The starting design, a 117-residue nanobody, sat against helix and strand residues of the chaperone NapD from Campylobacter ureolyticus, touching it with all three CDR loops. Every structure and binding outcome described here was computed, not measured.

Target sequence: MNISSLVVNLIDKNGLNLAIENLNKIKNCEVIAHQNNQIVVVLECESFDEQIKTFKEIECLENVKEACMVYNYEDSDVSLKQNFIDEVLNKELKAGVIKYSGNVKV

Starting design: QLQLVESGGGLVQAGGSMRLSCAASGFSDDYTIGWHRQAPGKQRELVAKIADDRTSYDDSVKGRFTISRDNTKNTVYLQMNSLKVEDTAVYYCAAAYLVGYRTRRYWGQGTQVTVSS

Here is the predicted structure of the unmutated complex.
């Protein structure tokens, strides 16, 4: 079980809401924050092959310029997913770059 | 080792067609391959991407450009039809892939496309 986060850079920030909608439709992918033309997503995949497939799907979405992996965590313990999300949010919020989206469960 | 080599650029009249090639050593289904372009004085912009059976295009080229991959998987193409003067740019092939827990991007050297009126 692999938990990772990506920063998804958009071409046009005016398409933010549609991009979030499209990202949330992707299996194993959850939007947790956004600011301007950047969206932070968390991937929870059973294997590295599934992670690669999901990355390629995100990269080819409309309005996506590029996706960059920020953090990766291998863990079989489901309870650590929330700790990982909290760490990502704390780091991004401290940097002042990304606004909390309100979609993340505590 | 991944290496990207572009070819097929040159001079073409407006309304014409041109095909760019990107030969990728180590190119596989694990990569997203794309074309970008940079016109003089402008920022580099995405043109088209391909991964597996998925493609995406910038709105400015939809219906005119087609990205494709050879089934032998060593070359990605950009077919450019109905070319306009504003398509004049250096065109770069780029690959994005995961290595462990990191994303990596490789860029080719670029090929000049000039569309004359």

Residues are numbered sequentially along each chain, not by an antibody scheme. CDR1 and CDR2 lay along the target helix carrying I52, K56, E57, E59 and C60. CDR3 covered a hydrophobic patch around the target's F55 and M69, and its R105 formed salt bridges with the target's E59 and E66. Each step tested one binder mutation in the running best.

## Step 1: Y97L

For Y97L, the predicted binding verdict was favorable, and the mutation was carried forward. This CDR3 residue only grazed the target's F55, whether as tyrosine or as leucine, so its direct contacts did not explain the gain.

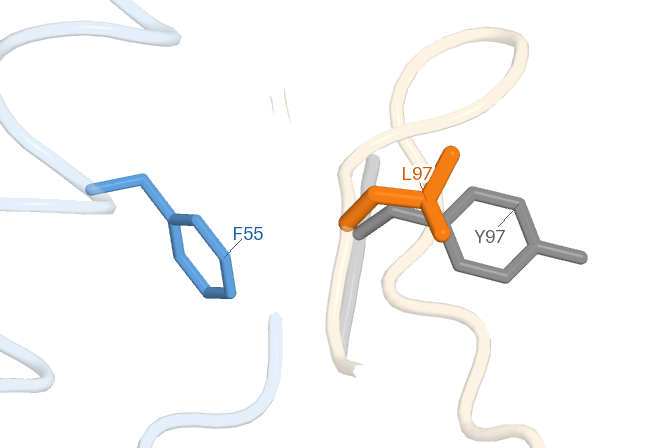
Y97L is shown beside target F55, with the old side chain in gray, the new one in orange and the target in blue. Here and below, any dashes link polar atoms that lie close in one sampled model; some don't hold up in repeat predictions, and the text doesn't count them.

## Step 2: D52W

Per the model, D52W probably impaired recognition of the target severely, and it was discarded. D52 in CDR2 had formed a salt bridge with the target's K56, whereas the variant could not be placed reliably. Losing the charge pair and adding a bulky ring may both have contributed.

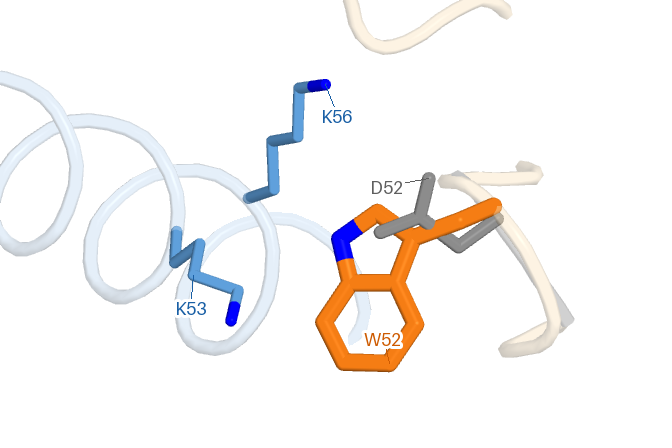
D52W is shown with target K53 and K56.

## Step 3: S56I

Introduced into the running best, S56I produced a predicted loss in binding, so serine stayed. This CDR2 serine had made only glancing contact with the target's C60 and L61. With isoleucine the binding mode became uncertain, perhaps because a branched, nonpolar group fitted poorly there.

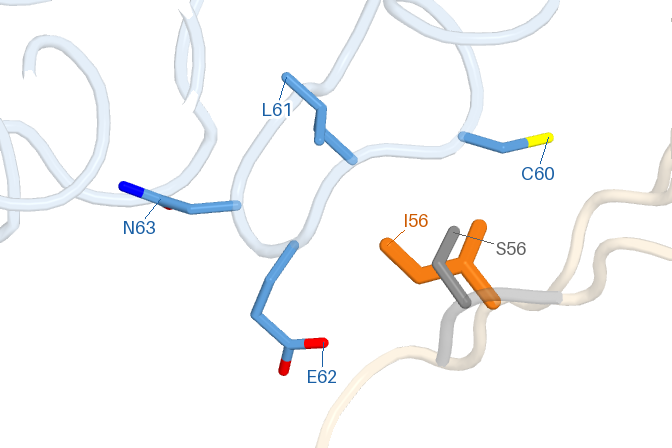
S56I appears alongside target C60, L61, E62 and N63.

## Step 4: K49D

The computed verdict on K49D was strongly unfavorable, and lysine was retained. K49 in CDR2 had formed a salt bridge with the target's E59 and hydrogen bonds to the backbone of E59, V64 and K65. The variant had no dependable pose. Aspartate cannot donate those bonds and would probably repel E59.

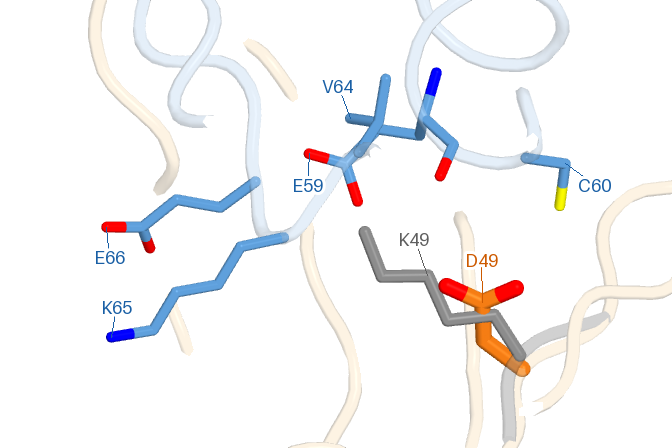
K49D is laid onto the earlier design's pose, with target E59, C60, V64, K65 and E66.

## Step 5: Y31K

According to the model, Y31K probably left recognition intact, and the running best did not change. Tyrosine and lysine alike merely brushed the target's K56, so this CDR1 position appeared to have little direct contact to lose.

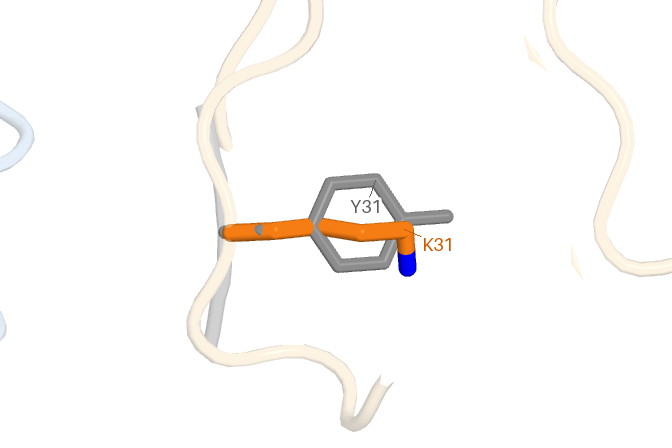
Y31K is shown with no target residue near enough to draw.

## Step 6: A96N

Placed in the running best, A96N lowered predicted binding and was dropped. A96 in CDR3 had lain just within reach of the target's F55 and E59, and the asparagine variant gave no trustworthy complex. A larger, polar group may have been hard to accommodate, though such sparse contacts left the cause open.

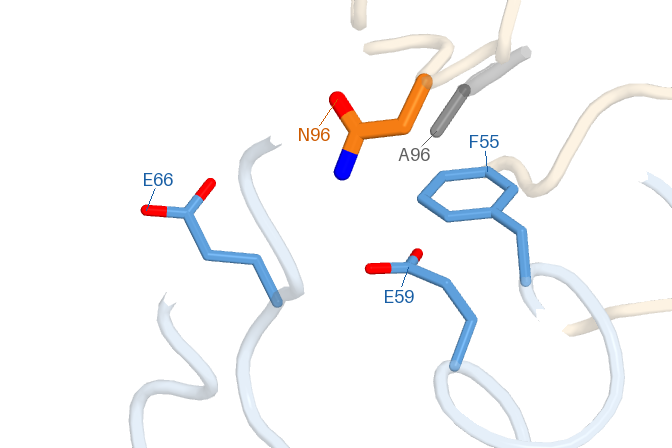
A96N is shown near target F55, E59 and E66.

## Step 7: S56V

For S56V, the modelled verdict was unfavorable, and serine again stayed. Valine packed against the target's C60, which serine had only skimmed. Elsewhere, however, the binder's R105 lost its packing on target E66 and its hydrogen bond to the backbone of A67. A local contact thus seemed to come at a distant cost, and both branched replacements fared worse than serine.

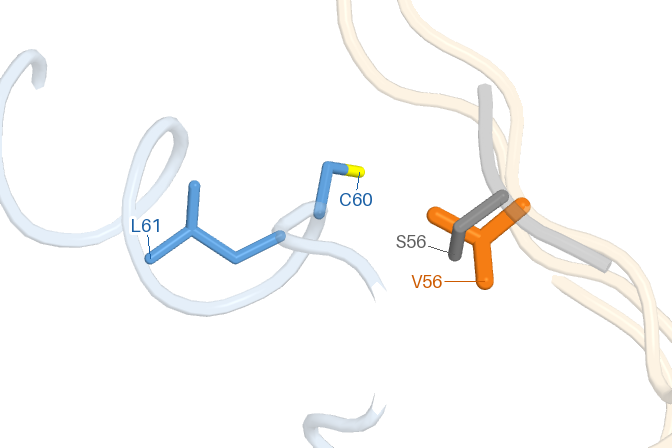
S56V appears beside target C60 and L61.

## Step 8: T32D

The model indicated that T32D probably impaired recognition greatly, and it was rejected. T32 in CDR1 had rested against the target's E59, but no reliable arrangement emerged with aspartate. Placing one carboxylate beside another was the likely penalty.

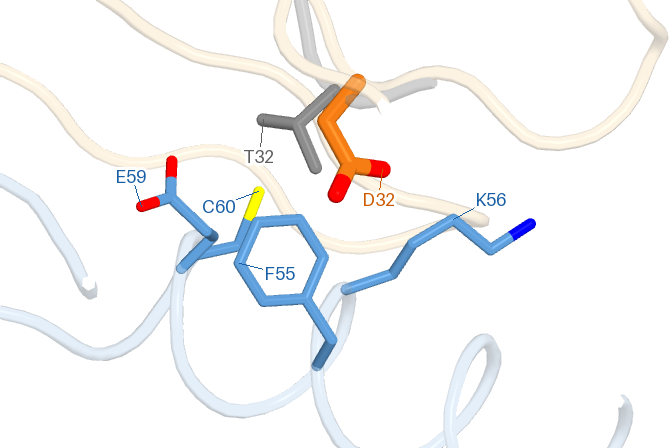
T32D is overlaid on the earlier design's pose, with target F55, K56, E59 and C60.

## Step 9: K49E

Introduced into the running best, K49E produced a large predicted loss in binding and was not kept. Without the lysine that had bonded to the target's E59 and nearby backbone, the binder again lacked a well-defined pose. Glutamate reaches farther than aspartate, so their similar outcomes pointed to charge and hydrogen bonding more than length.

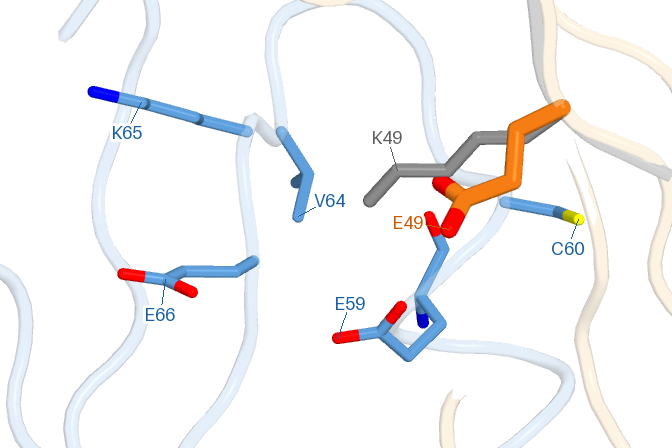
K49E is laid onto the earlier design's pose, with target E59, C60, V64, K65 and E66.

## Step 10: L98Y

The predicted verdict on L98Y was unfavorable, and leucine remained. In the running best, L98 of CDR3 nestled among the target's F48, Q51, I52, F55 and M69. The tyrosine variant could not be positioned with confidence, suggesting that a rigid ring with a polar tip matched this largely hydrophobic patch less well.

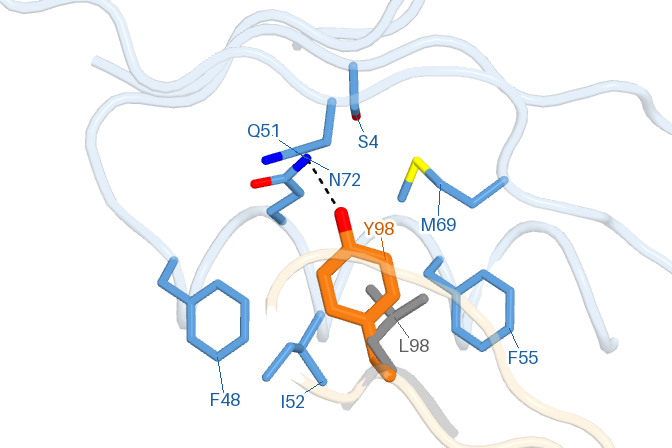
L98Y is shown among target residues including F48, I52, F55 and M69.

## Step 11: L98D

Per the model, L98D probably impaired recognition severely, and it too was discarded. Leucine's packing around the target's F55 and M69 gave way to an uncertain pose. Burying a charge among nonpolar groups is costly, which may explain why aspartate fared even worse than tyrosine.

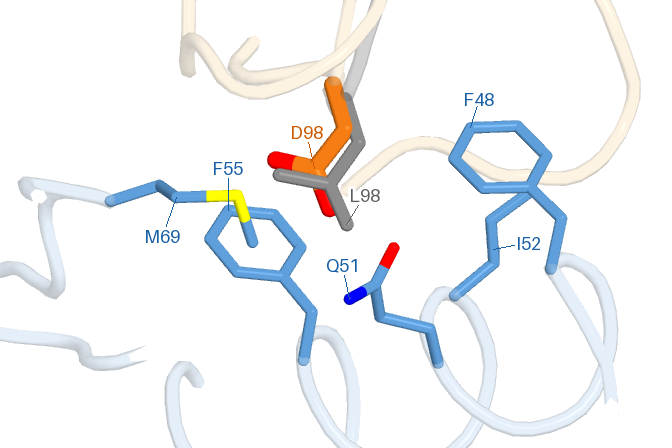
L98D is overlaid on the earlier design's pose, with target F48, Q51, I52, F55 and M69.

## Step 12: T103F

In the running best, T103F caused a large drop in computed binding, so threonine was retained. T103 in CDR3 had packed against the target's F55, C68 and M69 and hydrogen-bonded to the M69 backbone. Phenylalanine yielded no convincing complex, probably because the site, although hydrophobic, had too little room for a ring.

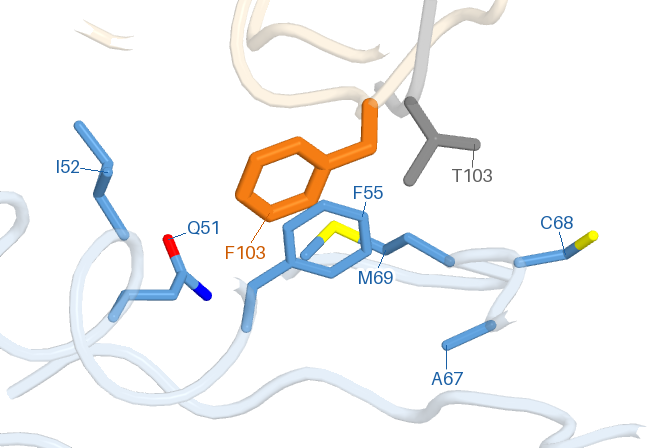
T103F appears with target residues including F55, A67, C68 and M69.

## Step 13: T32V

For T32V, the predicted binding verdict was favorable, and the variant became the running best. Valine preserved threonine's packing on the target's E59 and added packing on K56. Exchanging a hydroxyl for a methyl group keeps nearly the same shape, and it plausibly suited the hydrocarbon stems of these two charged residues.

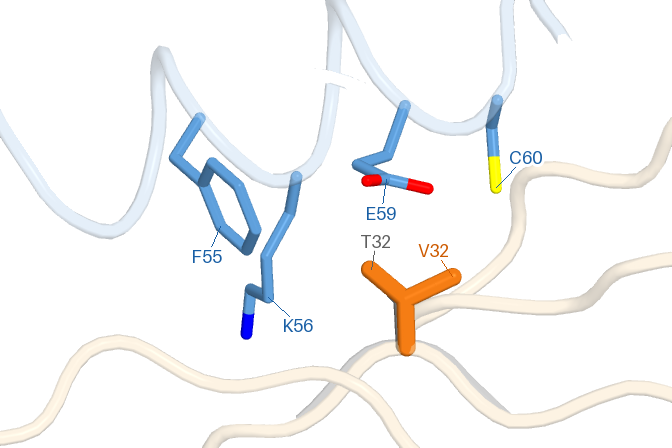
T32V is shown against target F55, K56, E59 and C60.

## Step 14: R54Y

The model suggested that R54Y left recognition about the same, and it was not adopted. R54 in CDR2 had packed against the target's E57 and C60 and formed a salt bridge with E57. Tyrosine gave up the bridge but kept the packing and extended it to target K56, against which the binder's D52 now also packed. The added contact may have offset the lost charge pair.

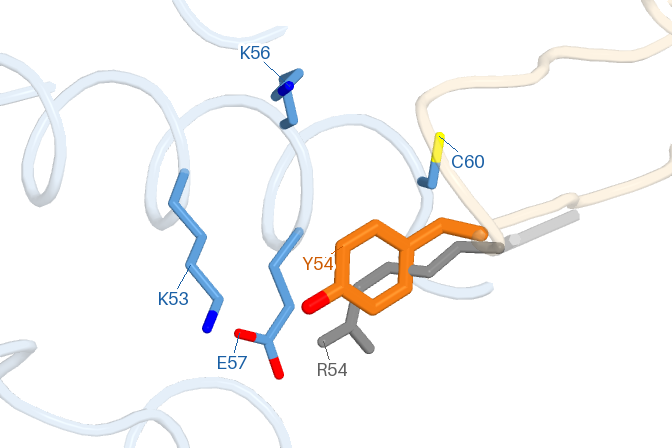
R54Y appears beside target K53, K56, E57 and C60.

## Step 15: A51W

Introduced into the running best, A51W produced a predicted loss in binding and was set aside. Alanine in CDR2 had rested on the target's K56, while tryptophan spread across K53, K56, E57 and C60. The binder also gained a backbone hydrogen bond between its D30 and target K56, a hydrogen bond from its S56 to the backbone of target C60, and packing between its K49 and that cysteine.

However, K49 lost its salt bridge to target E59 and its hydrogen bond to the backbone of target K65, and D30 came away from target I52. These losses apparently outweighed the broader contact.

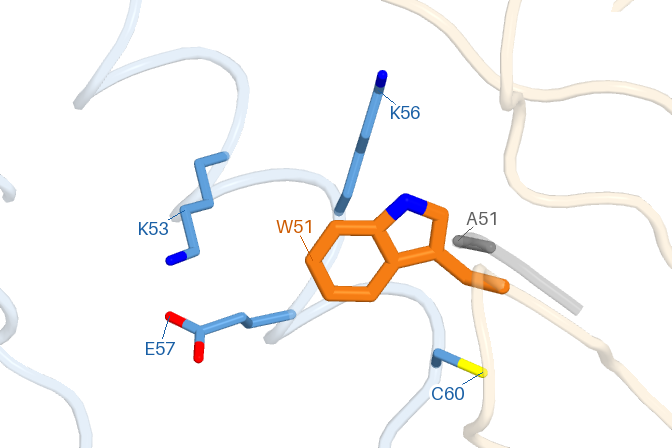
A51W is shown with target K53, K56, E57 and C60.

## Step 16: V32R

The computed verdict on V32R was strongly unfavorable, and valine stayed. It had fitted against the target's K56 and E59, whereas the arginine variant had no reliable placement. Although arginine might in principle pair with E59, this result and that of T32D suggested a site suited to a compact, uncharged residue.

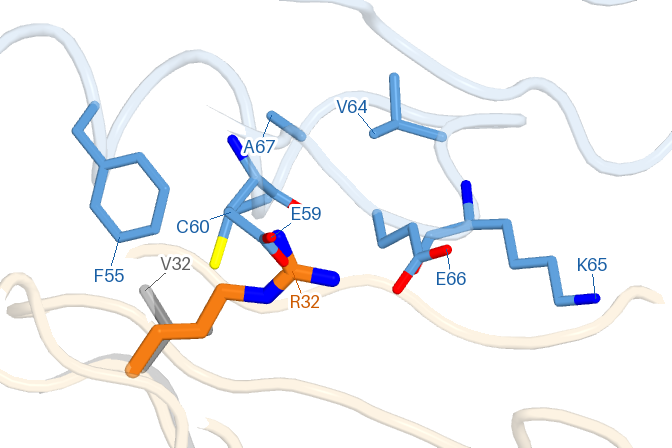
V32R is laid onto the earlier design's pose, with target residues including F55, E59, C60 and E66.

## Step 17: Y31E

Per the model, Y31E probably enhanced recognition, and it was carried forward. Glutamate, like tyrosine, scarcely reached the target's K56, so contacts alone did not account for the gain. Longer-range attraction to that lysine was possible, but the neutral result of Y31K argued against a simple charge rule.

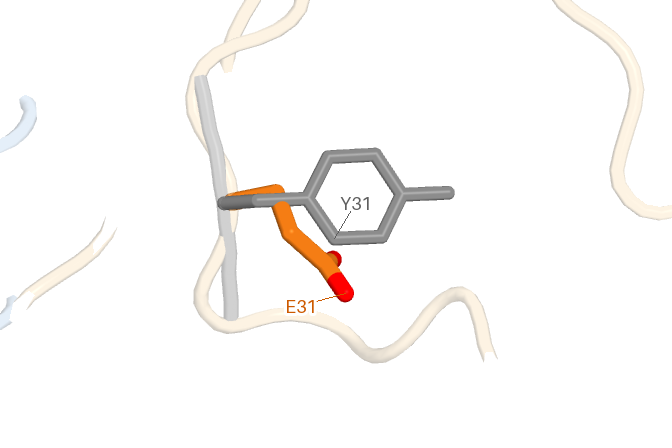
Y31E is shown with no target residue close enough to include.

## Step 18: I50V

Added to the running best, I50V produced no net change in predicted binding, and isoleucine was kept. Both side chains at this CDR2 position only grazed the target's C60. The binder's S56 gained packing against that cysteine, without evident benefit.

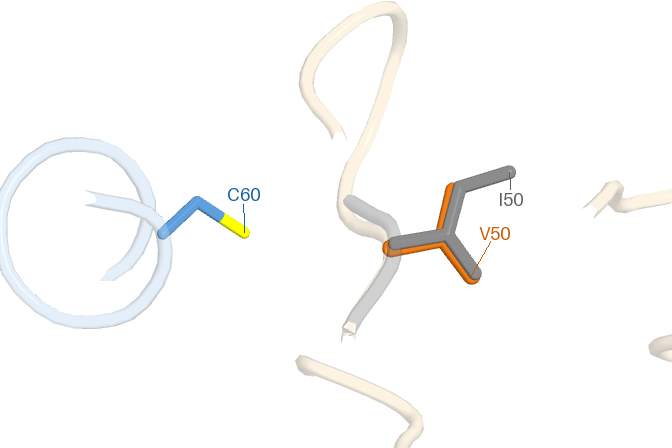
I50V appears near target C60.

## The resulting design

The best design overall combined Y97L, T32V and Y31E. It was predicted to bind far better than the start, and its interface was modelled with confidence.

Final design: QLQLVESGGGLVQAGGSMRLSCAASGFSDDEVIGWHRQAPGKQRELVAKIADDRTSYDDSVKGRFTISRDNTKNTVYLQMNSLKVEDTAVYYCAAALLVGYRTRRYWGQGTQVTVSS

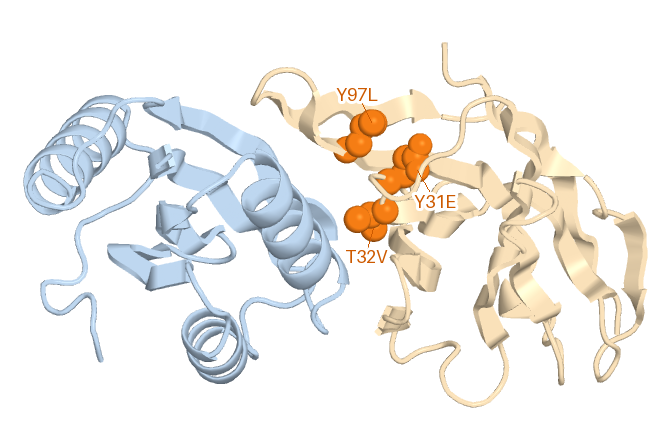
The whole final complex is shown with the target in pale blue, the binder in pale orange and the side chains that differ from the start as orange spheres.

The predictions favored a binder anchored by lysine at 49, bonded to the target's E59 and nearby backbone, and by leucine at 98 and a compact threonine at 103 on the patch around target F55 and M69. Along the target helix, they favored a small nonpolar valine at binder position 32 and an aspartate at 52 to pair with target K56. The binder's R105, never varied, kept its salt bridges to target E59 and E66. At the margins, glutamate at 31 and leucine at 97 were preferred for unclear reasons, while position 54 accepted tyrosine and position 50 accepted valine.

The predictions disfavored acidic residues at binder positions 49 and 98, either charge at 32, aromatic bulk at 51, 52, 98 and 103, and the larger side chains tried at 56 and 96. Added contact was not favored when it came at the expense of the polar bonds made by K49 or R105.